User: The target is a phosphopantetheine attachment site from Pseudonocardiaceae.

Target sequence: MTADISTPTVESIGAWLTERVAEYVDAPKESIASDVPFGEYGLDSVAAFTVCTDIEDHLGLVLEPTVLWDHPTIDALSAFLVGELNTAR

Starting antibody Fv, numbered sequentially along each chain: VH: EVQLVESGGGLVQPGGSLRLSCAASGFTLSSYSMHWVRQAPGQGLEWVAYISRNSRITSYADSVKGRFTISADTSKNTAYLQMNSLRAEDTAVYYCARWGSGLYGGGFDDALAYWGQGTLVTVSS VL: DIQMTQSPSSLSASVGDRVTITCRASQSYPHLLAWYQQKPGKAPKLLIYSATSLQSGVPSRFSGSRSGTDFTLTISSLQPEDFATYYCQQLDLKSARLTFGQGTKVEIK

Predicted complex (target, then binder):
């Protein structure tokens, strides 16, 4: 198995998450702060699970459906996801 | 002050149609998801429908799927429930409800914090 | 789909009693369970969200707790205004559907 030189970074995952949150709340992506809890943008539980599913499809991970509750900001979630990618192989 | 006001209920024959309205004030409808919940006389609560704040996600109870449609008109700050092919068992008080603020200790609101007064729909020959 | 079994269906109690109502879910997502109070002719009122969090303006005699898939609403000292019907509710994330328990009527003894 060769190393995946295109492995997402905290920064690239954070940018992607910013776009997904902005889309779900119909807001400009530049208005989304990476250290603000998702619920402050009006992301409800159904949308939060939908984002979880989008992450699984985007990154090829299997995640707990509560992942956005456990890591409730873009910064926290991005760091967690990079960690999951490093251990998933 | 957050307020939800339902209207459009009434007496209708089986097979008929009604459209319920949920007029919102004190908040912008496009910032929150909305639900319809009904309660038949003397019975418990039954969830009916959900629409996400951006209107891209909808969900329905099995009992109404294919007959009812939830929608929102942000220009009028109003949500709707279009009810077609009505049956006697659809007789109920219909509430619209909004989930809470989304502020919490790291979680999301999963609960309906704001409710309207309800509008009665009676489906009878 | 999540199945919700609420118990008891009714109970009789006196002012000052400790009252416990249980809701069992077929799946447990502890962030997704809520409790409501409803009086006749009125809309439901949210008491507890996220299984254990007290809604603003709700008296502290109400509390929620969880053990696995069993969720409990407790009223530590029943007051005259607490005679009502109580419902649990949970969101099923996979179907985006809400499910209410059957309700518990709390009546004066």
């Amino acid at each position: 198995m060769t190393a995946d030189i295109s492995t997402p970074t905290v920064e690239s995952i954070g940018a992607w998450l910013t776009e997904r949150v902005a889309e779900y709340v119909d807001a400009p992506k530049e208005s989304i702060a990476s250290d603000v809890p998702f619920g402050e943008y009006g992301l409800d539980s159904v949308a939060a699970f939908t984002v979880c599913t989008d992450i699984e499809d985007h990154l090829g991970l299997v995640l707990e459906p509560t992942v956005l509750w456990d890591h409730p900001t873009i910064d926290a979630l991005s760091a967690f996801l990079v960690g999951e990618l490093n251990t998933a192989r | 002050e957050v307020q939800l006001v339902e209207s459009g209920g009434g007496l209708v024959q089986p097979g008929g149609s009604l459209r319920l309205s949920c007029a919102a004030s004190g908040f912008t409808l496009s910032s929150y998801s909305m639900h319809w919940v009904r309660q038949a006389p003397g019975q418990g609560l039954e969830w009916v429908a959900y629409i996400s704040r951006n209107s891209r996600i909808t969900s329905y109870a099995d009992s109404v799927k294919g007959r009812f449609t939830i929608s929102a008109d942000t220009s009028k700050n109003t949500a709707y429930l279009q009810m077609n092919s009505l049956r006697a068992e659809d007789t109920a008080v219909y509430y619209c409800a909004r989930w809470g603020s989304g502020l919490y200790g790291g979680g999301f609101d999963d609960a309906l914090a704001y409710w309207g007064q309800g509008t009665l729909v009676t489906v009878s020959s | 789909d999540i199945q919700m079994t609420q118990s008891p269906s009714s109970l009789s109690a006196s002012v000052g009693d400790r009252v416990t109502i249980t809701c069992r879910a077929s799946q447990s997502y502890p962030h997704l369970l809520a409790w409501y109070q409803q009086k006749p002719g009125k809309a439901p009122k949210l008491l507890i969200y996220s299984a254990t969090s007290l809604q603003s303006g709700v008296p502290s005699r109400f509390s929620g707790s969880r053990s696995g898939t069993d969720f409990t609403l407790t009223i530590s000292s029943l007051q005259p205004e607490d005679f009502a019907t109580y419902y649990c509710q949970q969101l099923d994330l996979k179907s985006a559907r809400l499910t209410f328990g059957q309700g518990t009527k709390v009546e004066i003894k």

Reply: Every structure and binding outcome here is a computed prediction, not a laboratory measurement.

User: What does light Tyr29→Ser + light Leu93→Thr do?

Reply: The design scores below the starting Fv, which remains the current lead. Light Tyr29 rests against target Pro65, and light Leu93 against target Phe49, Pro65 and Trp69. Smaller, polar side chains probably cover this hydrophobic patch poorly, but no reliable binding pose emerges to confirm that.

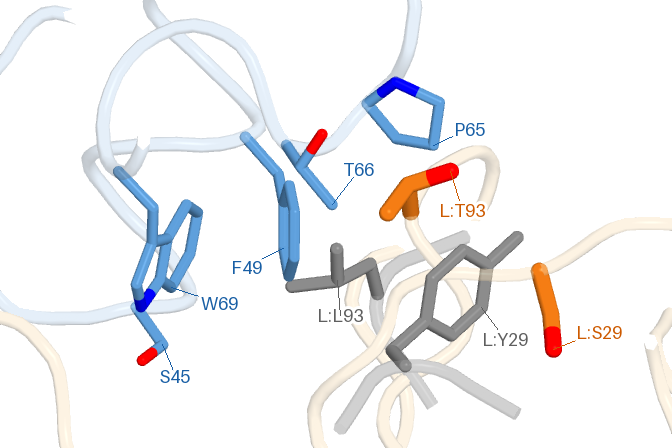
Light Tyr29→Ser + light Leu93→Thr near target Phe49, Pro65 and Trp69, with old side chains gray, new ones orange and target residues blue. Dashes in these pictures mark polar contacts in a single prediction; some don't hold up in repeat predictions, and the text doesn't count them.

User: What about heavy Tyr50→His + light His31→Val?

Reply: Predicted binding is far weaker. In the current lead, heavy Tyr50 hydrogen-bonds to target Asp44 and lies against both Asp44 and Val46, while light His31 meets target Trp69. The shorter histidine may not reach Asp44, though the new complex is too uncertain to interpret.

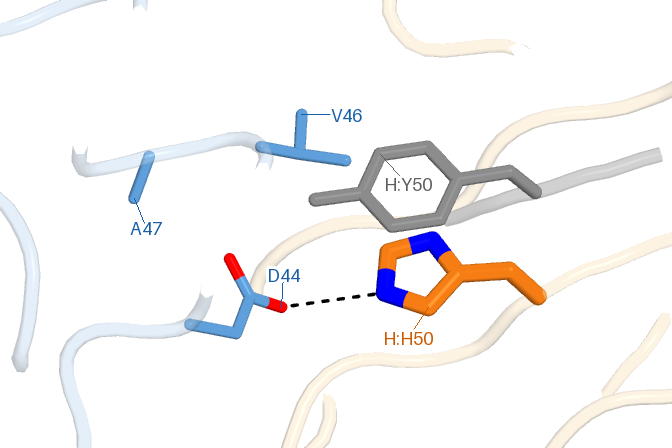
Heavy Tyr50→His beside target Asp44, Val46 and Ala47.

User: And heavy Arg53→Met + light Leu91→Ile?

Reply: The pair is predicted to be harmless, but brings no gain and is not kept. Methionine loses arginine's hydrogen bonds to the backbone of target Val25 and Tyr41. Isoleucine only grazes target Val46, where leucine covers Ser45 and Val46. Heavy Arg56 also loses its salt bridge to target Asp26, so these contacts seem dispensable here.

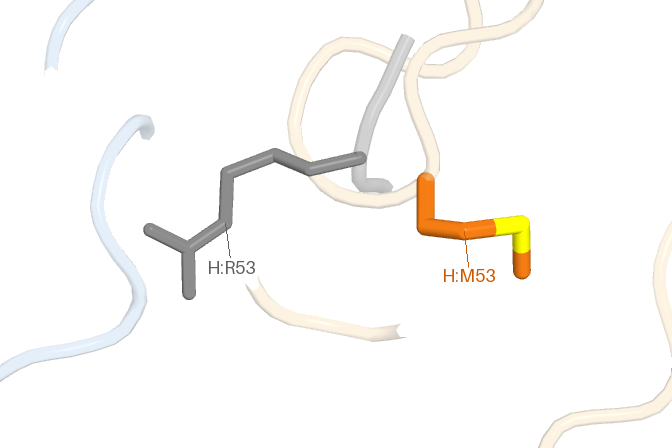
Heavy Arg53→Met, with the old binder laid onto the new pose.

User: How does heavy Ser33→Lys + heavy Phe108→Leu fare?

Reply: It scores below the current lead. Heavy Ser33 hydrogen-bonds to target Asp44, and heavy Phe108, in CDR-H3, sits in a pocket of target Phe38, Gly39, Leu43, Ala48, Leu68 and Trp69. Lysine may be too long despite its complementary charge, and leucine too small, but the edited Fv cannot be placed reliably.

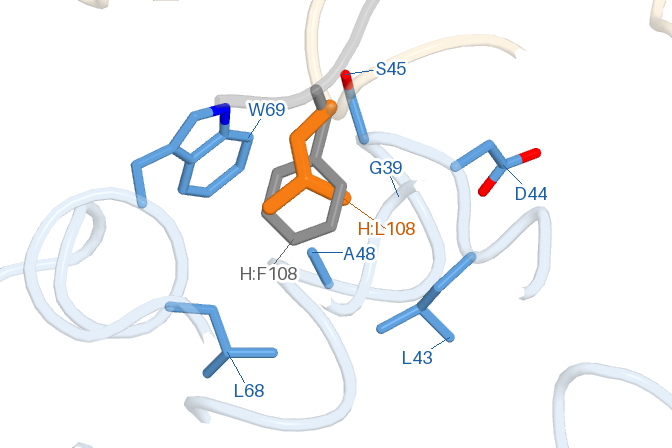
Heavy Phe108→Leu among target Leu43, Ala48, Leu68 and Trp69.

User: What happens with heavy Ser33→Asp + heavy Gly107→Lys?

Reply: This is expected to hurt badly, and the pose becomes uncertain. Aspartate would replace a hydrogen bond to target Asp44 with a repelling charge. Lysine adds bulk where glycine just brushes target Trp69, so either edit could be responsible.

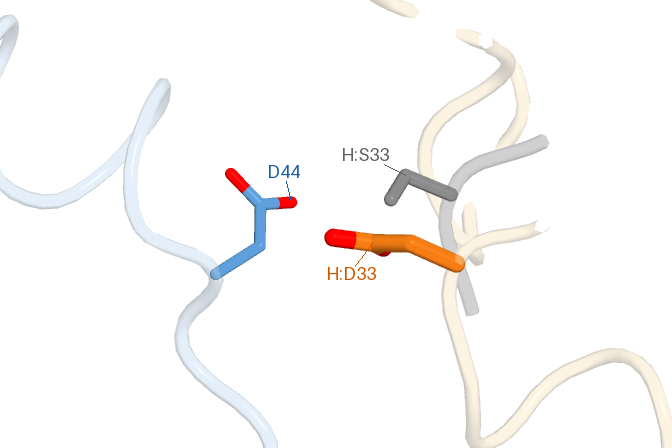
Heavy Ser33→Asp next to target Asp44.

User: What about heavy Trp99→Phe + heavy Phe108→Tyr + light Lys94→Arg?

Reply: Predicted binding is stronger, and this design becomes the current lead. Heavy Tyr108 keeps the pocket contacts, also reaches target Asp44 and Ser45, and hydrogen-bonds to the backbone of target Leu68. Heavy Phe99 stays on target Asp44, trading Gly42 and Leu43 for Val46. Light Arg94, like lysine, hardly meets target Phe49.

Nearby, heavy Asp109 gains a backbone-to-backbone hydrogen bond with target Ser45, while heavy Arg56 parts from target Asp26. The added hydrogen bonds plausibly help, but no single edit can take the credit.

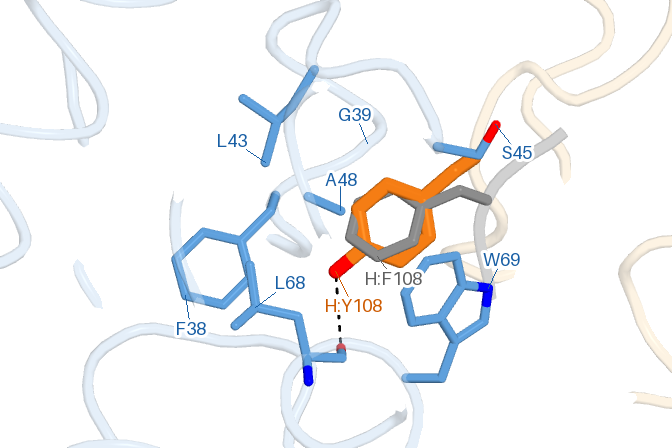
Heavy Phe108→Tyr among target Phe38, Ser45, Leu68 and Trp69.

User: From there, what does heavy Arg53→Ile + heavy Tyr108→Met do?

Reply: The pair is predicted to be harmful. Isoleucine gives up the bonds to the backbone of target Val25 and Tyr41. Methionine stays in the pocket but loses target Gly39, Leu43, Ser45 and the Leu68 hydrogen bond. Since an earlier design tolerates losing heavy Arg53, the missing ring is the likelier cause.

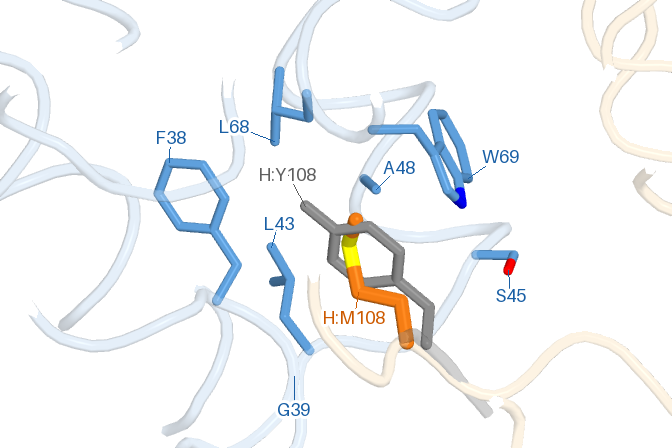
Heavy Tyr108→Met with target Gly39, Leu43, Ser45 and Leu68.

User: And heavy Tyr50→Gly + heavy Gly106→Asn?

Reply: It scores far below the current lead. Glycine leaves nothing to hold target Asp44 and Val46, and heavy Ile57 comes away from target Tyr24 and Ala47. Heavy position 106 only skims the surface around target Pro37 before and after, so removing the tyrosine probably matters more.

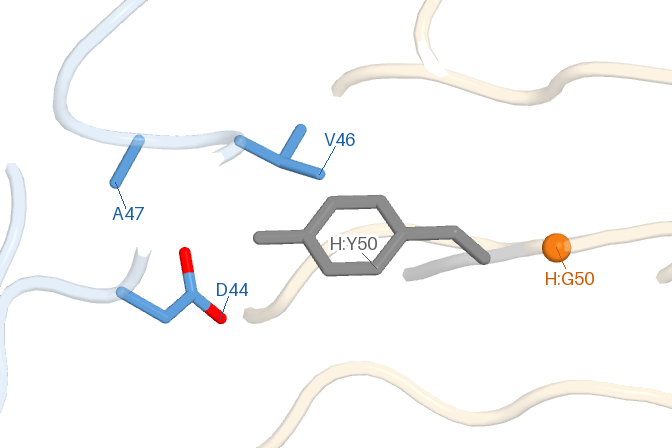
Heavy Tyr50→Gly beside target Asp44, Val46 and Ala47.

User: What comes of heavy Gly105→Pro + light His31→Pro?

Reply: The pair is expected to help, and both edits enter the current lead. Neither proline contacts the target consistently. Light position 31 lets go of target Trp69, while neighbouring light Pro30 settles onto target Thr66 and Trp69. Proline restricts the backbone, so the benefit may come from the shape of CDR-L1, CDR-H3 or both.

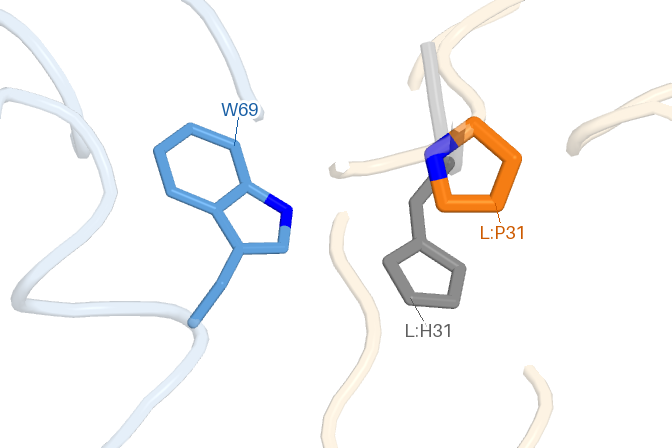
Light His31→Pro near target Trp69.

User: How about heavy Ser33→Thr + light Arg94→Lys?

Reply: Predicted binding is much weaker, with no dependable pose. Light Arg94 only brushes target Phe49, and the starting Fv accommodates lysine there. Suspicion therefore falls on threonine, whose extra methyl group may disturb the hydrogen bond that serine makes to target Asp44.

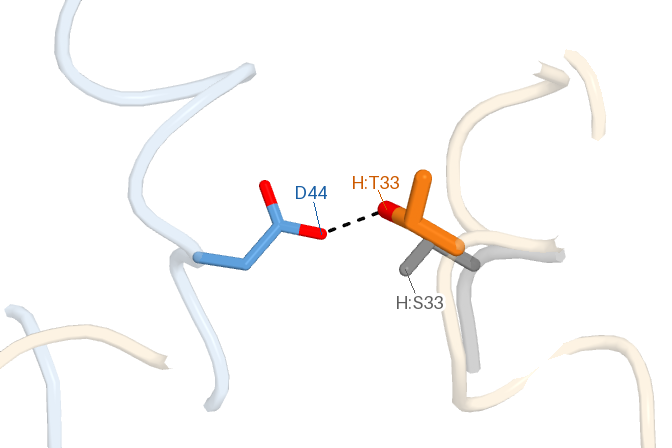
Heavy Ser33→Thr next to target Asp44.

User: What does heavy Tyr50→Glu + heavy Arg56→Tyr do?

Reply: It is predicted to be very harmful. Glutamate puts a negative charge beside target Asp44 in place of a hydrogen bond donor. Heavy Tyr56 loses the salt bridge that arginine makes to target Glu23 in the current lead. The Fv shifts, perhaps through repulsion, and heavy Ser52 bonds to target Asp44 while heavy Phe99 leaves it.

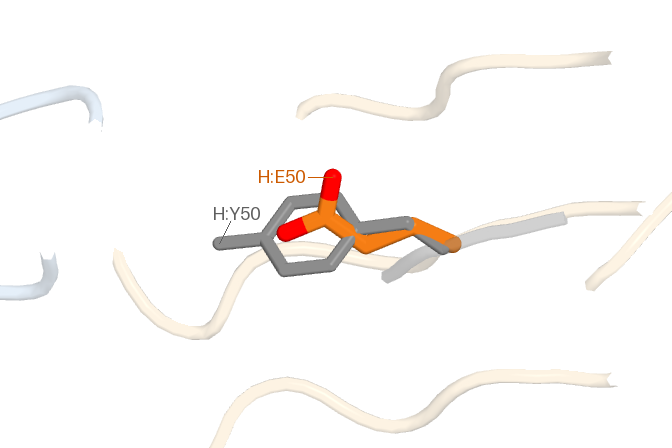
Heavy Tyr50→Glu, with the old binder laid onto the new pose.

User: And heavy Ser52→Pro + heavy Ile57→Val?

Reply: This design scores below the current lead. In CDR-H2, heavy Ser52 touches target Tyr24, and heavy Ile57 spans target Tyr24, Ala47 and Thr50. Neither replacement keeps a stable contact, and heavy Arg53 also loses target Tyr24. Proline may bend the loop while valine shortens its reach.

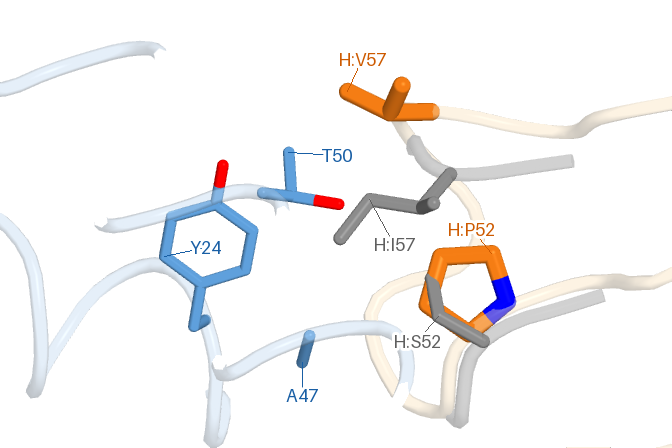
Heavy Ser52→Pro + heavy Ile57→Val near target Tyr24, Ala47 and Thr50.

User: What about heavy Tyr108→Met + light Ala96→Tyr?

Reply: The pair is expected to hurt greatly. Methionine retains only target Phe38, Leu68 and Trp69, without the hydrogen bond. Light Tyr96 lies against target Phe49 as alanine does, gaining no new partner. An underfilled pocket is again a likely cost, and the added bulk in CDR-L3 may compound it.

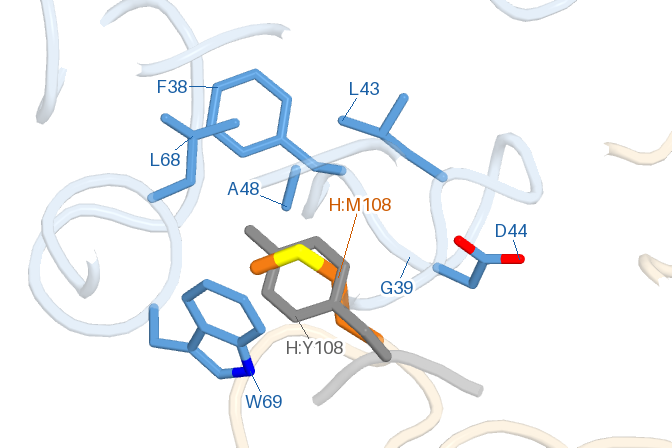
Heavy Tyr108→Met among target Phe38, Leu43, Leu68 and Trp69.

User: How does heavy Ile57→Val + heavy Pro105→Phe fare?

Reply: It scores far below the current lead. Valine keeps target Tyr24 and Thr50 but misses Ala47, and heavy Arg53 slips off target Tyr24. Heavy position 105 has no lasting contact either way. These small changes do not explain so large a drop, and losing proline's restraint on the loop is only a possibility.

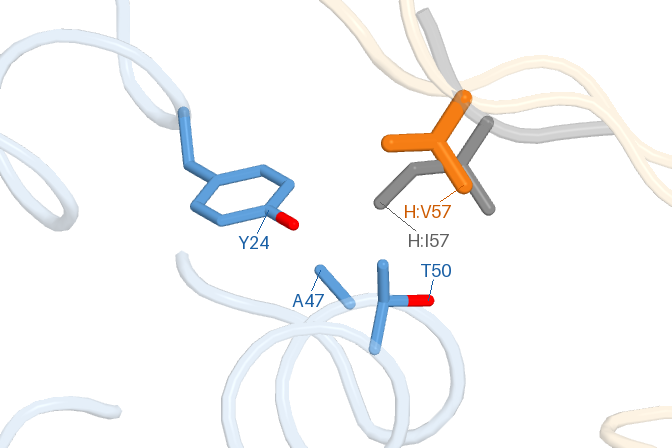
Heavy Ile57→Val beside target Tyr24, Ala47 and Thr50.

User: And heavy Ile57→Val + heavy Tyr108→Phe?

Reply: Predicted binding is weaker. Here valine holds only target Thr50, losing Tyr24 and Ala47. Phenylalanine keeps tyrosine's packing partners, and its backbone hydrogen-bonds to target Ser45, but it has no hydroxyl to offer the backbone of target Leu68. Either trimmed side chain could account for the decline.

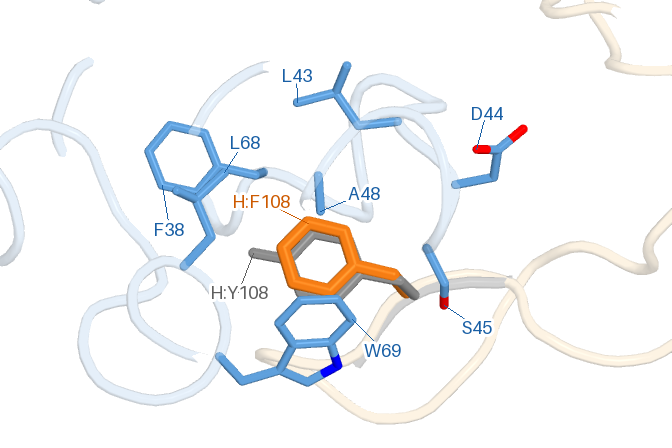
Heavy Tyr108→Phe with target Phe38, Ser45, Leu68 and Trp69.

User: What happens with heavy Ser52→Leu + light Pro30→Leu?

Reply: This is predicted to be strongly harmful. Light Leu30 meets target Thr66 and Trp69 just as proline does. Heavy Leu52 keeps target Tyr24 and adds Ala47, but heavy Ile57 loses target Ala47 and Thr50. One leucine may crowd that neighbour aside, and the other may loosen CDR-L1.

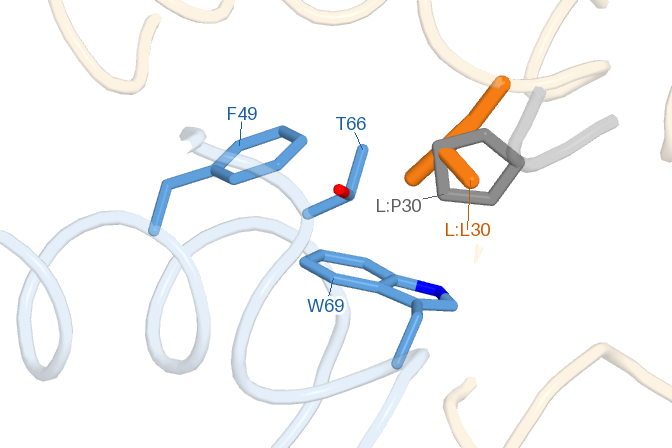
Light Pro30→Leu near target Phe49, Thr66 and Trp69.

User: What does heavy Arg56→Lys + heavy Asp110→His do?

Reply: The design scores above the current lead and replaces it. Lysine preserves the salt bridge to target Glu23 and also lies against that residue. Histidine, like aspartate, only grazes target Ser45. The closer fit at Glu23 could help, as could removing a negative charge facing an acidic target, and the two cannot be separated here.

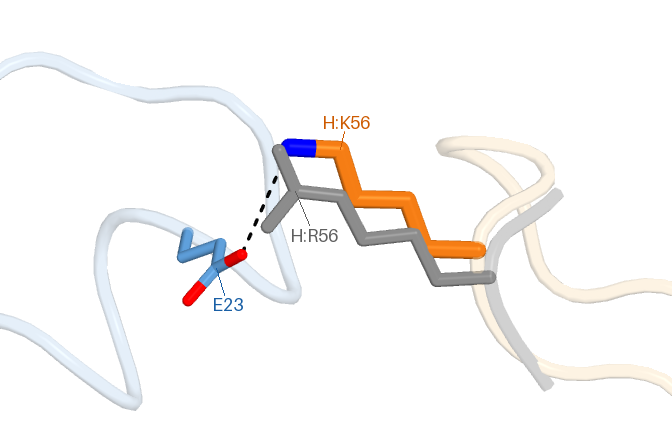
Heavy Arg56→Lys next to target Glu23.

User: Which design is best overall?

Reply: That last one, which scores far above the starting Fv and has a confidently predicted interface. It carries heavy Arg56→Lys + heavy Trp99→Phe + heavy Gly105→Pro + heavy Phe108→Tyr + heavy Asp110→His + light His31→Pro + light Lys94→Arg.

Final sequence: VH: EVQLVESGGGLVQPGGSLRLSCAASGFTLSSYSMHWVRQAPGQGLEWVAYISRNSKITSYADSVKGRFTISADTSKNTAYLQMNSLRAEDTAVYYCARFGSGLYPGGYDHALAYWGQGTLVTVSS VL: DIQMTQSPSSLSASVGDRVTITCRASQSYPPLLAWYQQKPGKAPKLLIYSATSLQSGVPSRFSGSRSGTDFTLTISSLQPEDFATYYCQQLDLRSARLTFGQGTKVEIK

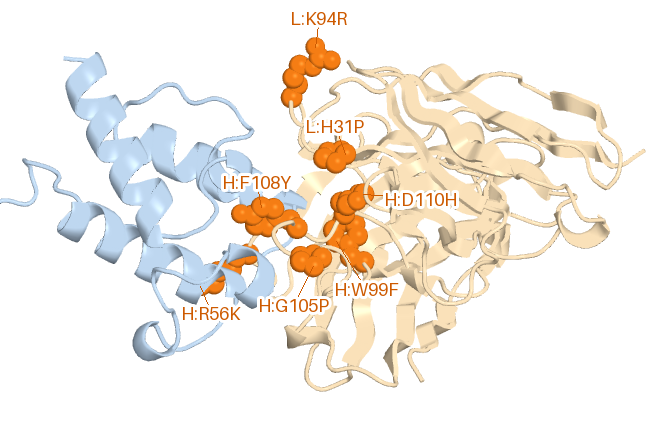
The whole final complex, with the target pale blue, the binder pale orange and side chains that differ from the start as orange spheres.

User: What does this target want from a binder?

Reply: Because the edits come in groups, the preferences at single positions are inferences. The predictions favor an aromatic ring at heavy 108 in the pocket lined by target Phe38, Leu43, Leu68 and Trp69, preferably tyrosine with its hydrogen bond to the target backbone. Around target Asp44, they favor neutral hydrogen bond donors of the fitting size, a small serine at heavy 33 and a long tyrosine at heavy 50, with heavy Phe99 alongside.

In CDR-H2, they favor a positive charge at heavy 56 for target Glu23, isoleucine at heavy 57 across target Tyr24, Ala47 and Thr50, and serine at heavy 52. Light Tyr29, Pro30, Leu32, Leu93 and a small Ala96 provide largely nonpolar cover for target Phe49, Thr66 and Trp69. Prolines at heavy 105 and light 31 are favored as a pair, perhaps for loop shape.

The predictions disfavor designs that put acidic side chains beside target Asp44, replace heavy Ser33 or Tyr50, remove the ring at heavy 108, shorten heavy Ile57 or enlarge heavy Ser52.